The target was a GNAT-family acetyltransferase from Campylobacter, possibly a single domain of it, with this sequence: MEFEILENSADFKPSDLNEIMVSIGWDTEQNAASVPPHETYRVWRTYDYVAIAKTQGKTVGVLEAFCDRDNFATSYLYCVIVHKDYQRRGIGTALVNAFNKRFAHTTTFVVTPLHKAEGAGEFLQKCGFKDASEHFTVHMRKRNSI

Its binding site lay across several strands and the neighboring loops and helical residues. The starting design was a 65-residue minibinder with three helices: SREEEEMKFLVFLAAKFEYTGQSSVSRAQFERYVEILSRISGMSYEEAERILREFLERQLGVRIE

Folding the sequences together gives this model.
């Protein structure tokens, strides 16, 4: 399958991004349809780095990231998703490789919620990330829960 | 969910400040974190600022310059 990676490009249809989210179960069609296009572009401008994967004019993958400004030593790979019907075709790897090439000088953190994590650990390890759980555990108390 | 996006971001901050050993954050970087949290979680800037100030100063011991 032929696809291209565009970095920091606004050349996407907001509805394509919504379709990705729906295809992987992160959103519903009803909720996605309620998001106006200008809000999608507003959220897009929040990230410090965005990569999109396009095939046949359709955006089928997206990677979103932040980079700290104080010392430029850390980055956050916030999200990498590929439309369900386009998975297992090297698109996710290409998105992460583009990010890694640009941010290789930083220590990169990724946090994956467990209910979204099927296969993510193996995929990230193939992309050069290591499981950090031997260094940290996380305990949380929600605000106002006591 | 919005609570999930908040949790992800706070875990990033905890991991970053613990890993780097930084004890302070610039005003500009703090304001950037507030903007990010507000937008990814859909809360007001003021709510995000309150949450992050409490988290950084009281939980992580990070001083906001």
């Amino acid at each position: 399958m032929e696809f291209e990676i565009l970095e920091n490009s606004a050349d996407f249809k907001p509805s394509d991004l919504n379709e990705i989210m729906v295809s992987i179960g992160w959103d519903t069609e009803q909720n996605a349809a309620s998001v106006p296009p200008h809000e999608t572009y507003r959220v897009w401008r929040t990230y410090d780095y965005v990569a999109i994967a396009k095939t046949q004019g359709k955006t089928v993958g997206v990677l979103e990231a932040f980079c700290d400004r104080d010392n430029f030593a850390t980055s956050y790979l916030y999200c990498v998703i590929v439309h369900k019907d386009y998975q297992r075709r090297g698109i996710g790897t290409a998105l992460v490789n583009a990010f890694n090439k640009r941010f290789a000088h930083t220590t990169t953190f990724v946090v994956t919620p467990l209910h979204k994590a099927e296969g993510a650990g193996e995929f990230l390890q193939k992309c050069g990330f290591k499981d950090a759980s031997e260094h940290f555990t996380v305990h949380m108390r929600k605000r106002n829960s006591i | 969910s919005r609570e999930e996006e908040e949790m992800k971001f706070l875990v990033f901050l905890a991991a970053k400040f613990e890993y780097t050993g930084q004890s302070s954050v610039s005003r500009a970087q703090f304001e950037r974190y507030v903007e990010i949290l507000s937008r990814i979680s859909g809360m007001s800037y003021e709510e995000a600022e309150r949450i992050l100030r409490e988290f950084l100063e009281r939980q992580l011991g990070v001083r906001i310059e």

The target's strands offered aromatic and aliphatic side chains, including F66, Y76, Y78 and F109, alongside acidic D48 and D68. Its loops added acidic D70 and basic K116, K142 and R143. The binder met this surface mainly through its first two helices. All complexes described here were modeled, and all binding outcomes were predicted from them, not measured.

For the first variant, E5->R, K16->V and Q29->Y, the predicted change in binding was a large decrease. In the starting binder, E5 had hydrogen-bonded to target Y78, K16 had formed a salt bridge with target D68, and Q29 had bonded to the target backbone at R69 and D70. The variant could not be placed reliably, so the loss of these polar contacts was only a plausible cause.

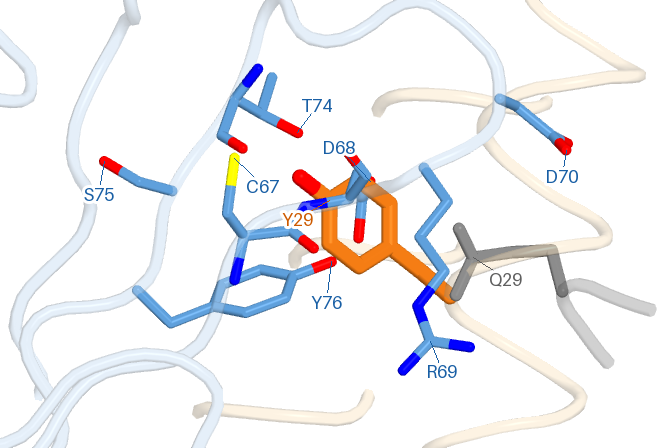
Q29->Y is laid onto the earlier pose near target D68, R69 and D70, with the old side chain gray, the new one orange and target residues blue. Throughout, dashed lines are the polar contacts of just the one model drawn; only those that persist from model to model count as bonds in the text.

E54->D was predicted to be affinity-neutral. Neither acid made a lasting target contact from this spot on the third helix, and the starting design was retained.

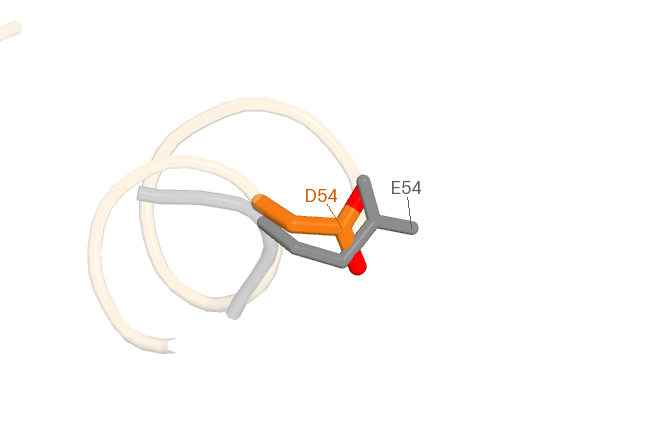
E54->D is shown with no target residue close enough to draw.

Together, Q29->W, R32->L and R50->F sharply lowered predicted binding. Leucine could not reproduce the salt bridge from binder R32 to target D48, and tryptophan replaced the hydrogen-bonding amide at position 29. Any relief from removing binder R50 near the similarly charged target R143 was apparently insufficient, although no dependable complex emerged to inspect.

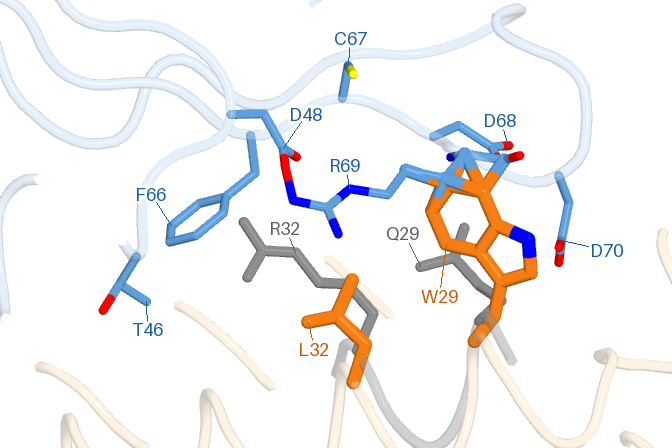
Q29->W and R32->L are shown near target T46, D48, D68 and D70.

With R32->Q, I40->A and M43->D, computed binding decreased. Binder Q32 still hydrogen-bonded to target D48 but lacked the charge for a salt bridge, and the small A40 no longer reached target Y78. A new salt bridge from binder loop residue D43 to target R143 seemingly did not cover these losses and others along the first helix.

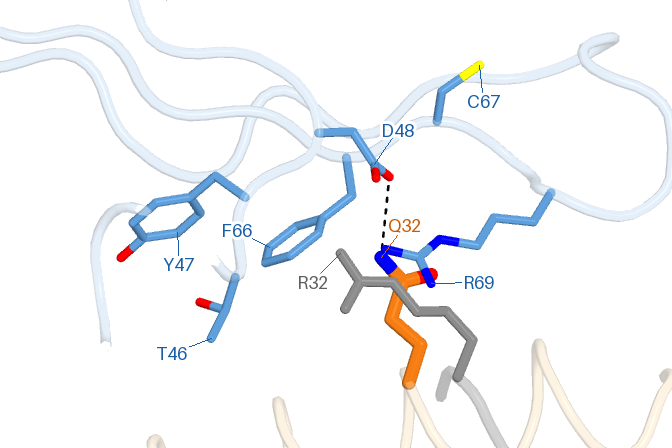
R32->Q is shown near target T46, D48 and R69.

The V25->L, Q29->S and E47->G variant was affinity-reducing in the model. Binder position 25 only grazed target D70 with either side chain. The shorter S29 hydrogen-bonded to D70 but gave up glutamine's packing, while G47 lost a salt bridge to target R143. Binder Y33 also lost its hydrogen bond to target D68, suggesting a looser hold on the acidic patch.

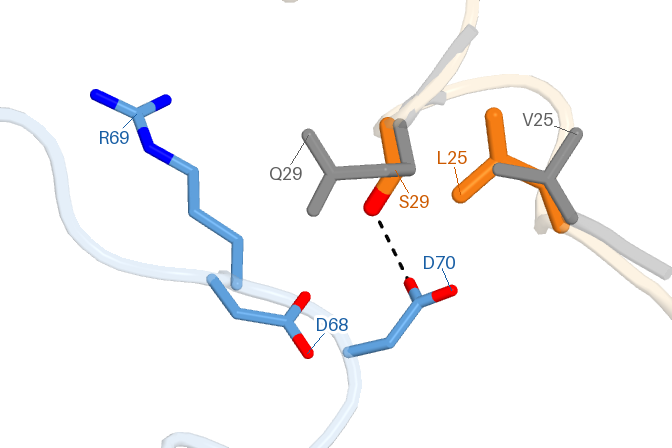
Q29->S and V25->L are shown near target D68, R69 and D70.

E4->M, F12->K and A15->E greatly lowered expected binding and left no trustworthy pose. Binder F12 had rested against target Y76 and F109, and A15 against F109, so charges here probably suited the aromatic surface poorly. Binder E4's salt bridge to target K116 was removed at the same time.

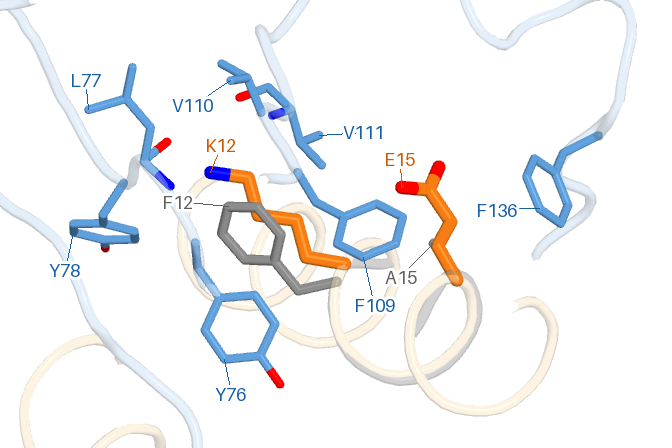
F12->K and A15->E are laid onto the earlier pose near target Y76, F109 and F136.

For E4->R, K16->Q and Q29->M, the prediction was a large decrease in binding. The mutations put a positive charge where the binder had paired with target K116, neutralized a partner of target D68, and removed the amide that had bonded to target R69 and D70. Poorer polar matching was a reasonable inference, but the variant's placement was uncertain.

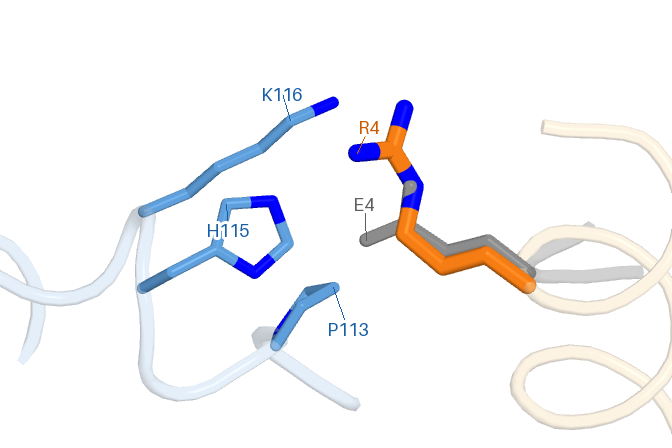
E4->R is shown near target P113, H115 and K116.

F12->Y was predicted to be affinity-enhancing. Tyrosine preserved the ring's contacts with target Y76 and F109 and added hydrogen bonds to target D68 and T74. Its hydroxyl seemed well suited to this border between aromatic and polar surface. Binder T20 and Q22 also settled against target F72, while binder E47 lost its salt bridge. This variant became the best design so far.

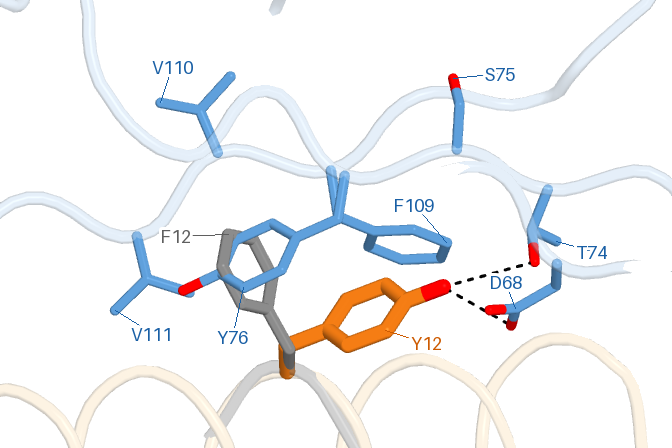
F12->Y is shown near target D68, T74, Y76 and F109.

From that design, Y12->F, Q29->R and R39->K lowered modeled binding. Binder R29 gained a salt bridge to target D68 and K39 stayed against target T46, but position 12 lost its hydrogen bonds. Given the preceding variant, the missing hydroxyl was the likeliest cause, and Y12 was kept.

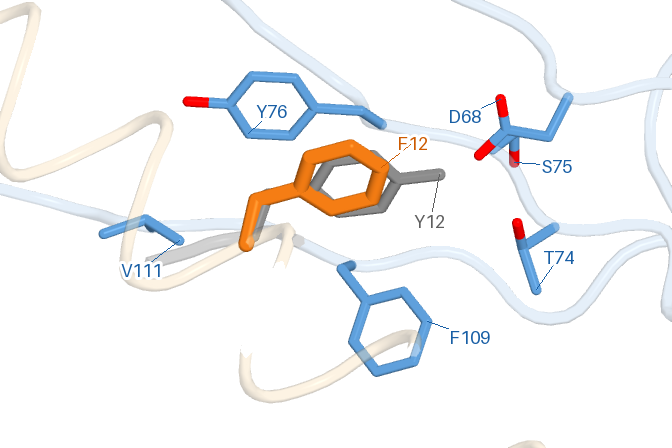
Y12->F is shown near target D68, T74, Y76 and F109.

E6->Q, K8->D and Y33->F brought a steep decrease in computed binding. Binder Q6 lost the salt bridge to target R143, D8 lost lysine's hydrogen bond to the backbone of target Y78, and F33, lacking a hydroxyl, let go of target D68. Salt bridges from binder E3 and E4 also vanished, so the damage appeared widespread.

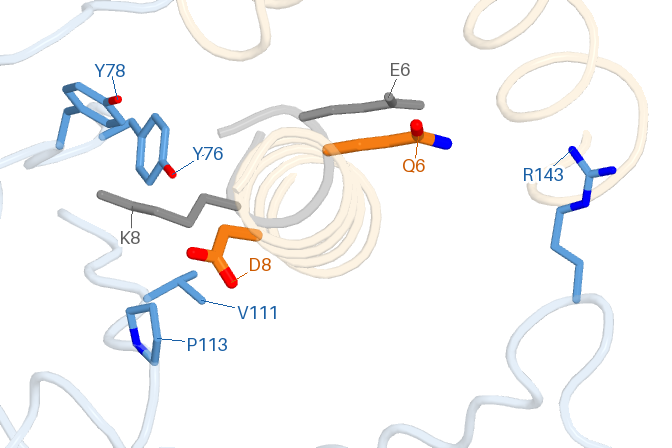
K8->D and E6->Q are shown near target Y76, Y78, P113 and R143.

The E5->Q, R32->K and Y33->R variant was strongly affinity-reducing in the prediction. Yet binder Q5 still bonded to target Y78, K32 still paired with target D48, and R33 formed salt bridges with target D68 and D70. The contacts did not readily explain so large a drop, a reminder that added salt bridges need not improve a design.

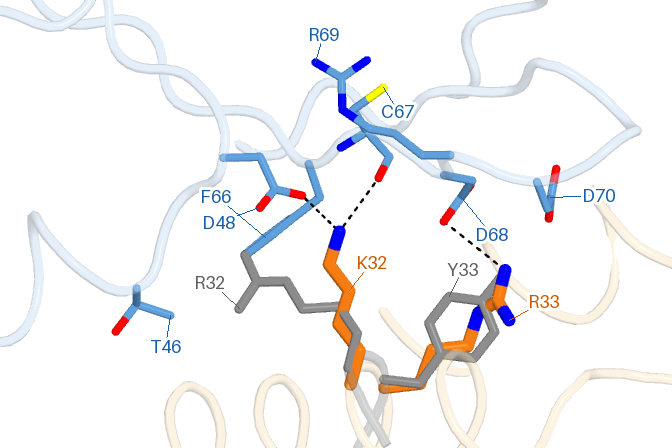
R32->K and Y33->R are shown near target D48, C67, D68 and D70.

E18->A, Q29->R and I40->L raised predicted binding. On the second helix, binder L40 reached target Y47, F66 and Y78, where isoleucine had met only Y78, suggesting that leucine's branching fitted this aromatic cluster better. Binder R29 exchanged a hydrogen bond to the target backbone for a salt bridge with target D68, while A18 lost contact with target F136. No mutation was tested alone, and R29 had also appeared in a poorer variant. All three joined Y12 in the best design so far.

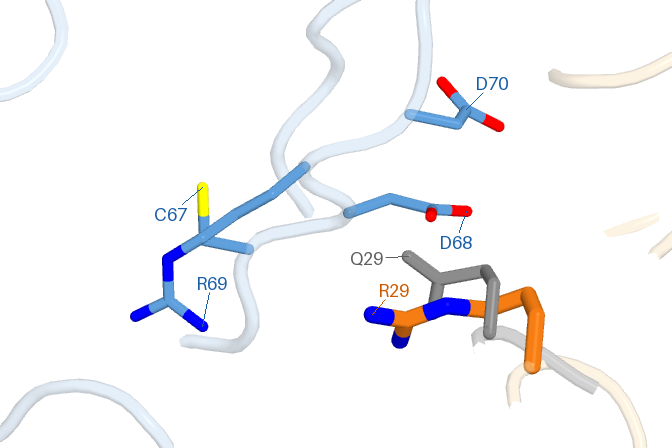
Q29->R is shown near target C67, D68, R69 and D70.

For E4->Y, there was essentially no predicted change in binding. Tyrosine still lay against target P113 and H115, without the hydrogen bond to H115 or the salt bridge to target K116. Those bonds thus seemed dispensable, or were offset by adjustments elsewhere. The binder kept E4.

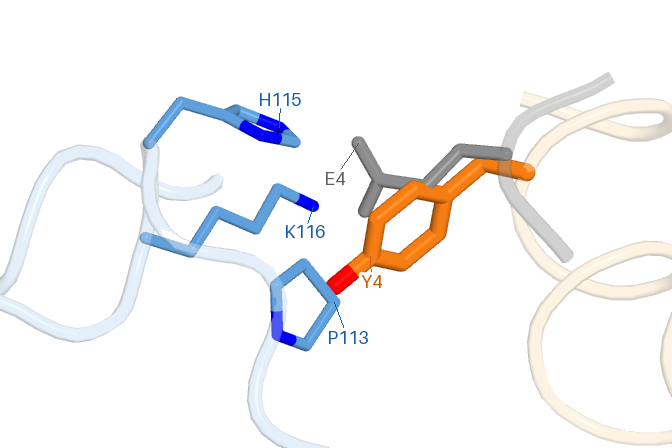
E4->Y is shown near target P113, H115 and K116.

The E4->R, F9->G and I36->A variant was computed to be strongly affinity-reducing, with no reliable placement. Binder F9 had touched target Y76 and I36 had touched target F66. Trimming both probably cost hydrophobic packing, glycine may have destabilized the first helix, and arginine may have been repelled by target K116.

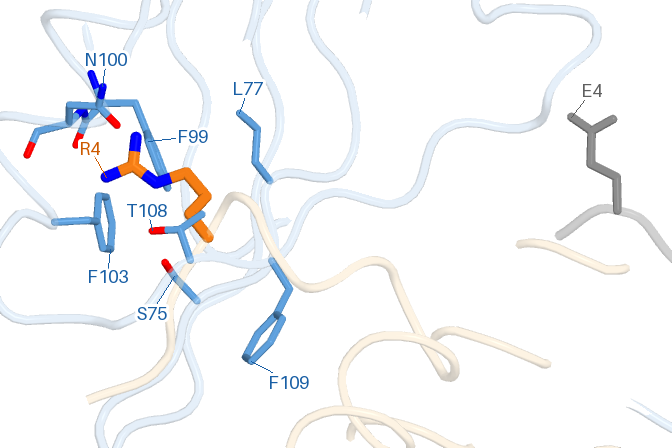
E4->R is laid onto the earlier pose, with target S75, L77, F99 and F109 among the residues drawn.

E3->P, A15->R and L40->F lowered expected binding substantially. Binder P3 lost the salt bridge to target K142, and the bulky, charged R15 kept contact with target F109 but not F136. Binder F40 met the same aromatic residues as leucine, so the lost contacts pointed toward the first helix without clearing position 40.

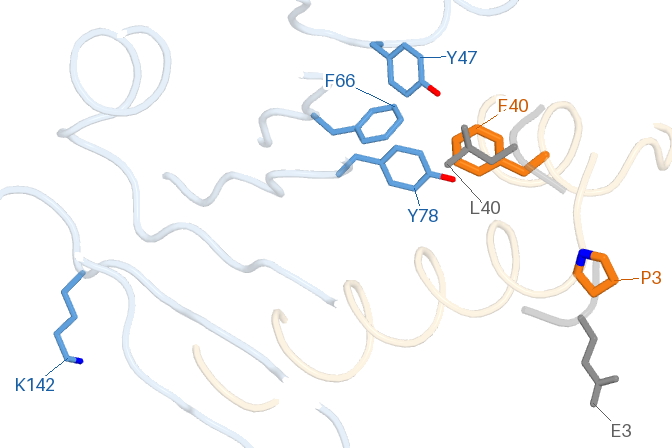
L40->F and E3->P are shown with target Y47, F66, Y78 and K142.

With E6->F, Y12->F and I36->A, modeled binding showed a large decrease. Binder F6 lost the salt bridge to target R143, whereas F12 and A36 kept their packing partners. Y12's hydrogen bonds were not evident in the best design so far, so the salt bridge was the clearest loss, though the missing hydroxyl and smaller residue 36 may have contributed.

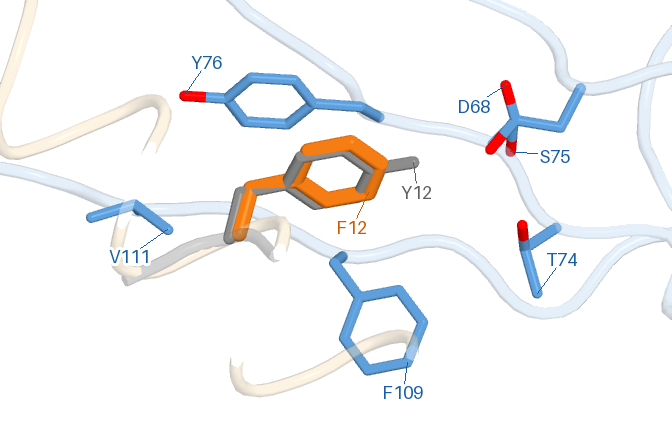
Y12->F is shown near target D68, T74, Y76 and F109.

The E5->V, F9->W and V11->I variant was predicted to be affinity-enhancing. The larger ring of binder W9 spanned target F66 as well as Y76, and I11 reached target V138 as well as V111. Binder V5 merely brushed target Y78, giving up a hydrogen bond. Broader hydrophobic contact plausibly outweighed that loss, though the credit belonged to the set, and all three mutations were carried forward.

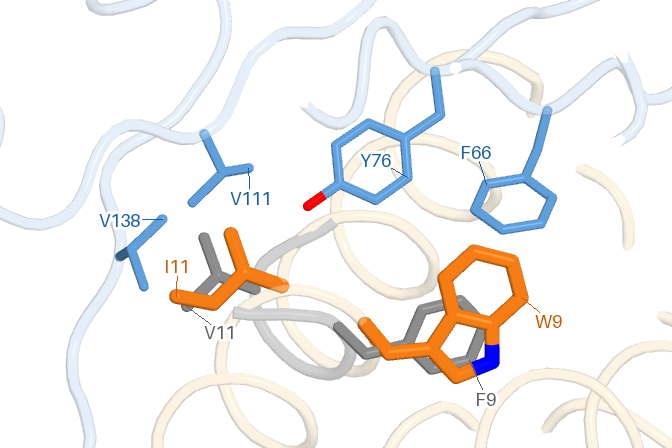
F9->W and V11->I are shown near target F66, Y76, V111 and V138.

That variant was the best overall and was predicted to bind far better than the start, with a confidently modeled interface. It carried E5->V, F9->W, V11->I, F12->Y, E18->A, Q29->R and I40->L, giving this sequence: SREEVEMKWLIYLAAKFAYTGQSSVSRARFERYVEILSRLSGMSYEEAERILREFLERQLGVRIE

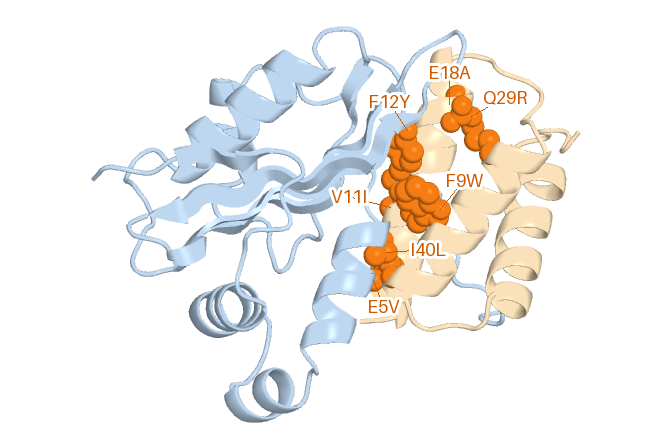
The final complex is shown with the target pale blue, the binder pale orange and the side chains that differ from the start as orange spheres.

The predictions favored a binder that covered the target's nonpolar surface and matched the charges around it. On the binder's first helix, this meant a large aromatic at 9, a branched hydrophobic residue at 11 and a small one at 15. Tyrosine at 12, able to both pack and hydrogen-bond, was the only improvement isolated by a single mutation. On the second helix, I36 and L40 supplied aliphatic contact with the target's aromatic cluster.

Around that core, the favored design placed binder K16, R29 and Y33 by target D68 and D70, R32 by target D48, K8 by target Y78, and E3 and E6 by target K142 and R143. Binder position 4 tolerated tyrosine, and 54 tolerated aspartate. The warnings came from combined mutations and were therefore less certain: the predictions disfavored charges at binder positions 12 and 15, arginine at 4 or 33, very small side chains at 9, 36 or 40, and removal of the polar partners along the site's rim.